Student: What is the target, and where does the binder sit?

Tutor: It is a YpoC-like domain-containing protein from Bacillaceae. The site is mainly its C-terminal helix, with a few residues near the N-terminus. All structures and binding effects here are computed predictions, not experimental findings.

Student: The target sequence is MSRFHTDLFQAWKKKSPEIGLLFREKKYQQAVSPMQSNLKQFKQALALLNGTDESVLDVNTLKHKPINVVERMLYIEENLSQYHAFIQLQALYEELEKLYAKVAILEAYQE

The starting minibinder, our first parent, is SEERDEIVLDAIKMLQDIFFDVIENADEESEEEIEERLLDILDAAELLRRIIKNNGVSPELLEQLEELIRSIREYLRRRQQ

Here is the predicted structure of the unmutated complex.
């Protein structure tokens, strides 16, 4: 199974509506834990895309990453109970999933 | 190869899932945001098509990718009317 065949995006797609509901019902503090877990999962997926491990992840050196990902991840980490951080996390996951599709093909065909 | 075909199928499904997610939630976002996201998906799909055509893939997978591209373009066209 290639490193591009990962369950992390399906896990995100299952959880994001639940997080969205917490924000719609103004349960901001209840969103903190799932937001933090899914940010960690995003970092795992980012590391996996680049063939590295989250524990030694140096985002500035990564070959494949969303634009401004360091600043965006820091914003989310500092604002876990904020709706705008949830919107940013959704955008990051979507951008990363598109990168997965592109990178998997590029590496399989080595162009 | 069978390994390459599996990778291509997975990539098509990933882009397709993103496309469906975008249009399912379109009412909650601005027209500009939806268009930007769809054009980004289309750009990725067109890149995949170029690579696959240059290197070969099963006709069934190429057809699936063409159907995805056509669907995205049709949706974009309808929203511009």
């Amino acid at each position: 199974m290639s490193r591009f065949h990962t369950d992390l995006f399906q896990a995100w797609k299952k959880k994001s509506p639940e997080i969205g509901l917490l924000f719609r019902e103004k349960k901001y503090q209840q969103a903190v834990s799932p937001m933090q877990s899914n940010l960690k999962q995003f970092k795992q997926a980012l590391a996996l895309l680049n063939g590295t491990d989250e524990s030694v992840l140096d985002v500035n050196t990564l070959k494949h990453k969303p634009i401004n990902v360091v600043e965006r991840m820091l914003y989310i980490e500092e604002n876990l109970s904020q709706y705008h951080a949830f919107i940013q996390l959704q955008a990051l996951y979507e951008e990363l999933e598109k990168l997965y599709a592109k990178v998997a093909i590029l590496e399989a065909y080595q162009e | 190869s069978e390994e390459r075909d599996e990778i291509v199928l997975d990539a098509i499904k990933m882009l397709q899932d993103i496309f469906f997610d975008v249009i399912e939630n379109a009412d909650e976002e601005s027209e500009e945001e939806i268009e930007e996201r769809l054009l980004d998906i289309l750009d990725a799909a067109e890149l995949l098509r170029r690579i696959i055509k240059n290197n070969g893939v099963s006709p069934e997978l190429l057809e699936q990718l063409e159907e995805l591209i056509r669907s995205i373009r049709e949706y974009l066209r309808r929203r511009q009317q």

Does binding rise after Met14Ala/Asp43Leu in the binder?

Tutor: No, predicted binding falls sharply, and the mutant has no reliable pose. Met14, in helix 1, lies against target Phe9, Glu97 and Tyr100, while Asp43, in helix 2, has no stable contact. Alanine may leave a hollow, but either mutation could be responsible.

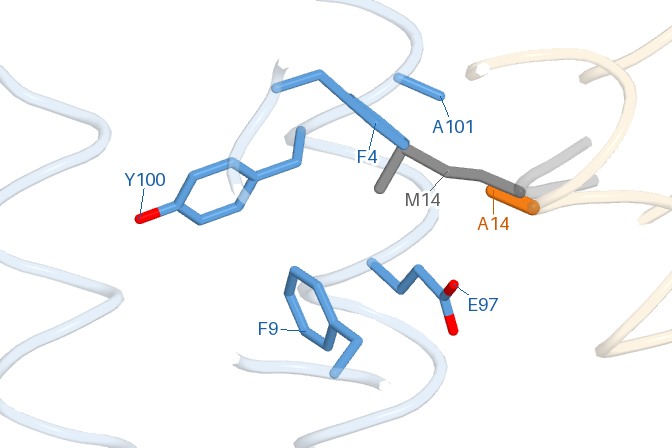
Met14Ala near target Phe9, Glu97 and Tyr100, with old side chains gray, new ones orange and target residues blue. Here and below, any dashes link polar atoms that lie close in one sampled model; the description keeps to bonds found in a majority of the models.

Student: Good or bad for binding: Asp40Thr/Ala44Lys?

Tutor: Very bad, in the prediction, with no dependable pose. On helix 2, the parent's Asp40 forms a salt bridge with target Lys98, and Ala44 touches target Lys102. Removing a negative charge and adding a positive one beside two lysines is probably unfavorable.

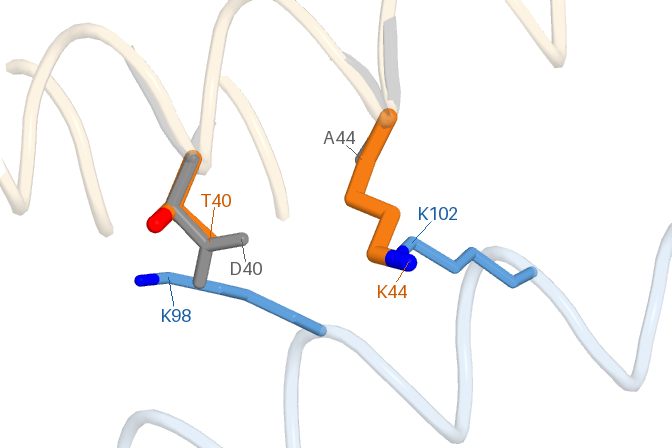
Asp40Thr/Ala44Lys laid onto the parent's pose, by target Lys98 and Lys102.

Student: Would Ala11Trp/Ala44Asp/Leu48Glu bind any differently from the parent?

Tutor: Yes, far more weakly, as modelled. In helix 1, Trp11 keeps alanine's contacts with target Ala101 and Ile105 and adds Phe4 and Lys102. But Asp44 and Glu48 both lose target Lys102, merely grazing Lys98 and Ile105 respectively. Charges may suit this greasy patch poorly, or tryptophan may crowd it.

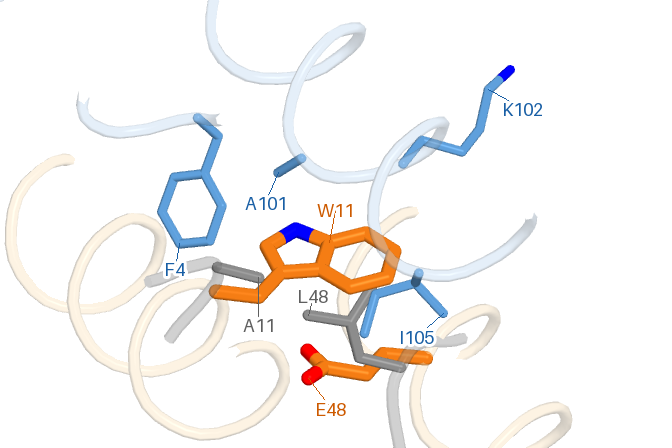
Ala11Trp and Leu48Glu with target Phe4, Ala101, Lys102 and Ile105.

Student: Does Gly56Val gain or lose affinity?

Tutor: It loses predicted affinity. Gly56, in a binder loop, makes a backbone hydrogen bond to target Tyr109; valine has no lasting contact. The loop may need a backbone shape that comes easily only to glycine.

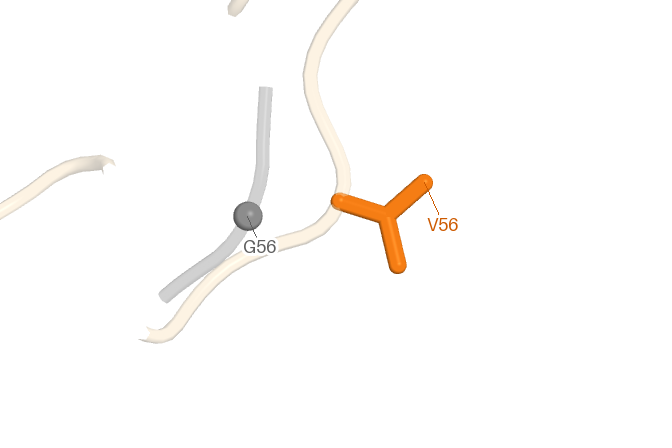
Gly56Val, with no target residue close enough to draw.

Student: Would you expect Ile41Phe to destabilise the complex?

Tutor: Yes, it is predicted to be greatly destabilised. On helix 2, Ile41 only brushes target Lys98. Phenylalanine rests against that lysine, but binder Leu15 and Asp40 stop packing there, and Val8 loses target Ile105. The ring seems to displace useful neighbors.

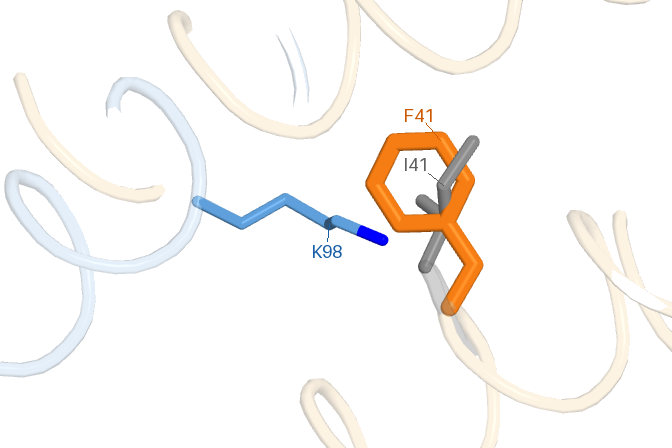
Ile41Phe beside target Lys98.

Student: Does binding rise after Met14Glu/Asp43Tyr?

Tutor: No, computed binding drops steeply, leaving no trustworthy pose. Glutamate would put a charge where methionine meets the target's aromatic rings, near the like-charged Glu97. That is a plausible cause, though Tyr43's share is unknown.

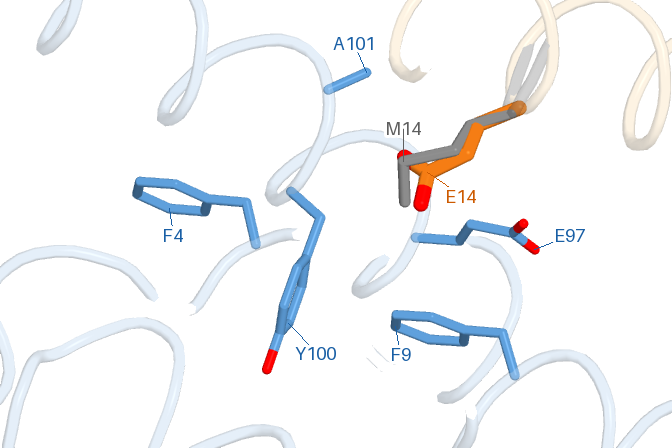
Met14Glu laid onto the parent's pose, near target Phe9, Glu97 and Tyr100.

Student: Is Ile7Phe good or bad for binding?

Tutor: Very bad, the model says, and it cannot place the mutant with confidence. Ile7, on helix 1, fits against target Ala104 and Ala108. Such small residues let the helices approach closely, probably leaving too little room for a rigid ring.

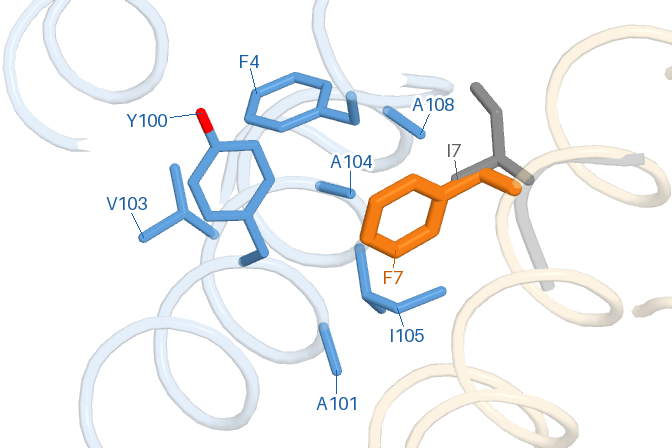
Ile7Phe laid onto the parent's pose, near target Phe4, Ala104 and Ala108.

Student: Would Val8Lys/Val22Glu/Val57Ile bind any differently?

Tutor: Yes, much more weakly by prediction, with no settled pose. Val8, in helix 1, covers target Ile105 and Tyr109. Val22, further along, just skims target Glu94, and loop residue Val57 skims Tyr109. Burying lysine, or putting glutamate near glutamate, could each hurt.

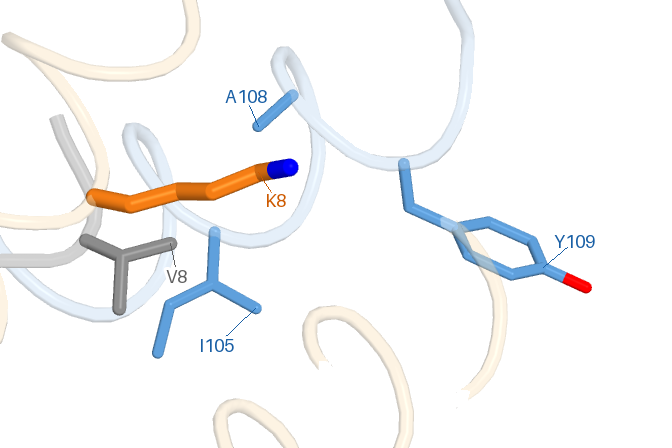
Val8Lys near target Ile105, Ala108 and Tyr109.

Student: Does Glu3Arg/Ala44Leu gain or lose affinity?

Tutor: It gains predicted affinity and becomes the parent. Position 3, early in helix 1, holds no steady contact before or after. Leu44 reaches target Lys98 as well as Lys102, plausibly lying along their hydrocarbon stems. Arginine could still help through longer-range attraction, so the credit stays undivided.

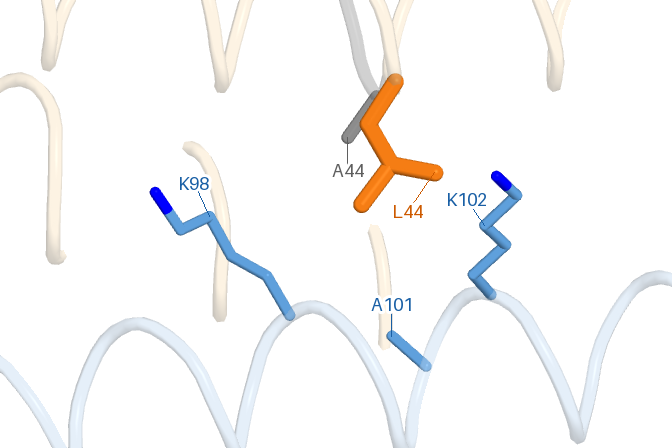
Ala44Leu with target Lys98, Ala101 and Lys102.

Student: Would Ile7Leu/Ile18Leu/Asn55Lys destabilise the complex?

Tutor: No, it is likely stabilised, and this mutant becomes the parent. The pose shifts: position 7 trades target Ala104 and Ile105 for Phe4, Glu107 and Ala108. Position 18, on helix 1, keeps target Lys98 and swaps Glu94 for Glu97, while loop residue 55 nearly lets go of target Tyr109. Binder Arg3 now pairs with target Glu107, and Arg4 hydrogen-bonds to the backbone of Glu111. The new fit may explain the gain, but no mutation is isolated.

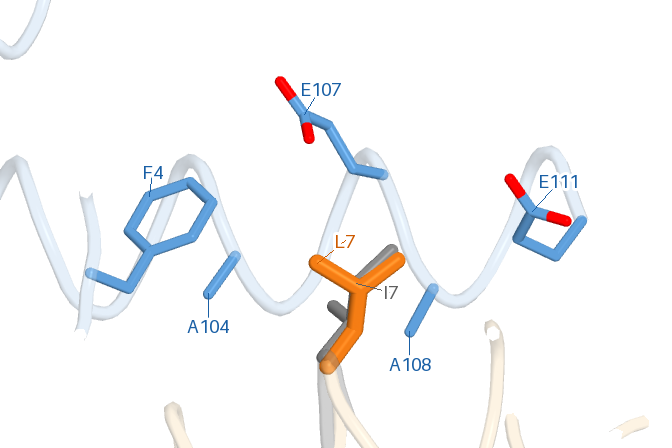
Ile7Leu, with the old binder laid onto the new pose, near target Phe4, Glu107 and Ala108.

Student: Does binding rise after Arg37Lys?

Tutor: No, predicted binding stays about level, so Arg37 remains. Either residue forms a salt bridge from helix 2 to target Glu94, suggesting that the positive charge matters more than its shape.

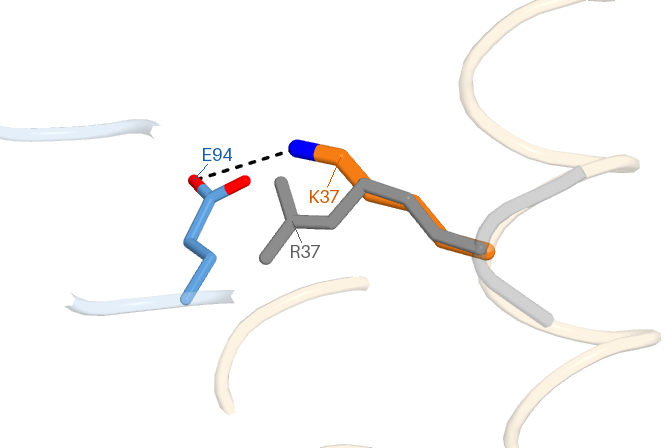
Arg37Lys beside target Glu94.

Student: Good or bad for binding: Ile51Val?

Tutor: Neither, as computed, and the parent stands. Valine keeps this helix 2 position's contact with target Tyr109 and adds Ala108, though binder Arg3 loses its bridge to target Glu107. A slightly smaller hydrophobic residue appears sufficient.

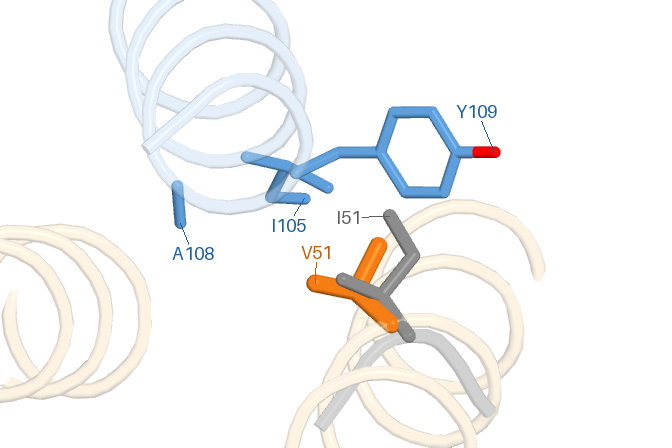
Ile51Val with target Ile105, Ala108 and Tyr109.

Student: Would Asp17Ala bind any differently?

Tutor: No, essentially no differently in the model, so Asp17 stays. From helix 1 it hydrogen-bonds to target Gln10 and pairs with Lys13, but also sits near the negative Glu97. Alanine gives up both attraction and repulsion, which may cancel.

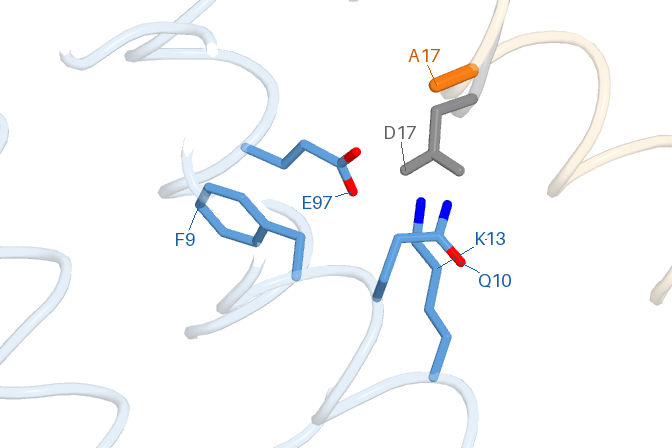
Asp17Ala near target Gln10, Lys13 and Glu97.

Student: Does Met14Ile gain or lose affinity?

Tutor: It gains predicted affinity and is carried forward. Both side chains touch target Phe4, Tyr100 and Ala101, so those contacts alone don't explain it. Elsewhere, binder Arg37, Leu44 and Ile51 gain packing on target Glu94, Lys98 and Ile105 respectively. Perhaps the stiffer, still hydrophobic isoleucine seats both helices better.

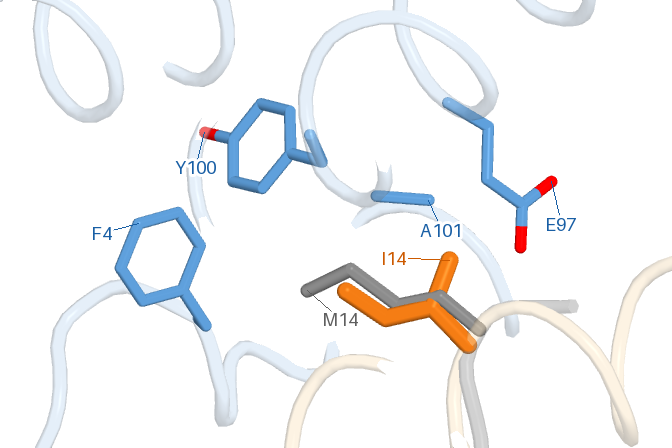
Met14Ile with target Phe4, Tyr100 and Ala101.

Student: Would you expect Leu18Met/Lys55Ile to destabilise the complex?

Tutor: No, stability likely stays about the same, and the parent is kept. Methionine meets target Glu97 and Lys98 just as leucine does. Ile55 leans on target Tyr109 more than lysine does, but binder Ile51 loses target Ile105, possibly offsetting that.

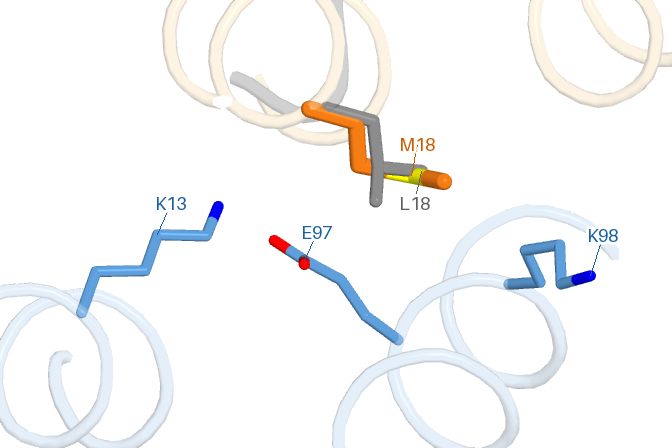
Leu18Met near target Lys13, Glu97 and Lys98.

Student: Does binding rise after Leu44Arg?

Tutor: No, it is predicted to fall, so Leu44 stays. Leucine nestles against target Lys98, Lys102 and Ile105, whereas arginine hardly reaches them. Lost packing and repulsion from the lysines are likely causes. The mutants carrying lysine or aspartate here also fare poorly, consistent with a preference for an uncharged side chain.

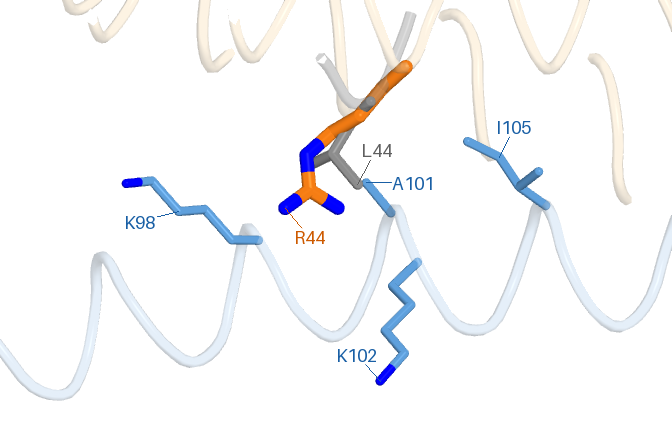
Leu44Arg with target Lys98, Lys102 and Ile105.

Student: Which design is best overall?

Tutor: The one carrying Glu3Arg/Ile7Leu/Met14Ile/Ile18Leu/Ala44Leu/Asn55Lys. It is predicted to bind far better than the start, with a confidently modelled interface.

Its sequence is SERRDELVLDAIKILQDLFFDVIENADEESEEEIEERLLDILDLAELLRRIIKNKGVSPELLEQLEELIRSIREYLRRRQQ

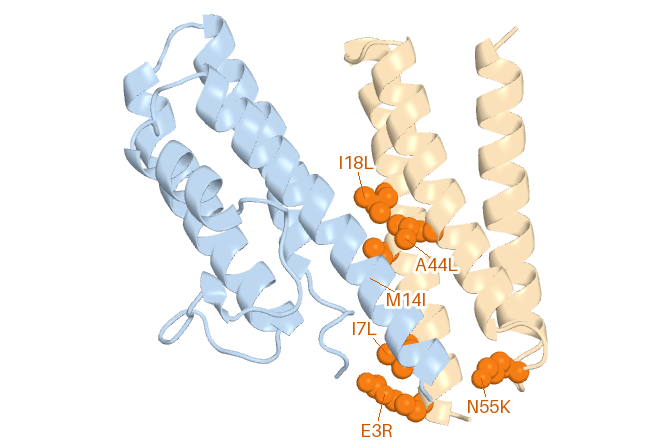
The final complex, with the target pale blue, the binder pale orange and side chains that differ from the start as orange spheres.

Student: So what does this target want from a binder?

Tutor: The predictions favor a core of medium-sized aliphatic side chains. On helix 1, Leu7 and Ile14 meet target Phe4, Tyr100, Ala101 and Ala108 between them, and Leu18 lies against Glu97 and Lys98. On helix 2, Leu44 covers the target's lysine stems and joins Leu47, Leu48 and Ile51 around target Ile105.

Around that core they favor complementary charges: Arg3 facing target Glu107, arginine or lysine at 37 facing Glu94, and Asp40 facing Lys98. Arg4 holds the target's C-terminal backbone, and glycine is preferred over valine at 56. Binder positions 17, 51 and 55 show some latitude.

They disfavor phenylalanine at 7 or 41 and arginine at 44. Charges at 8, 14 or 48, and alanine at 14, also look risky, though those appear only alongside other mutations.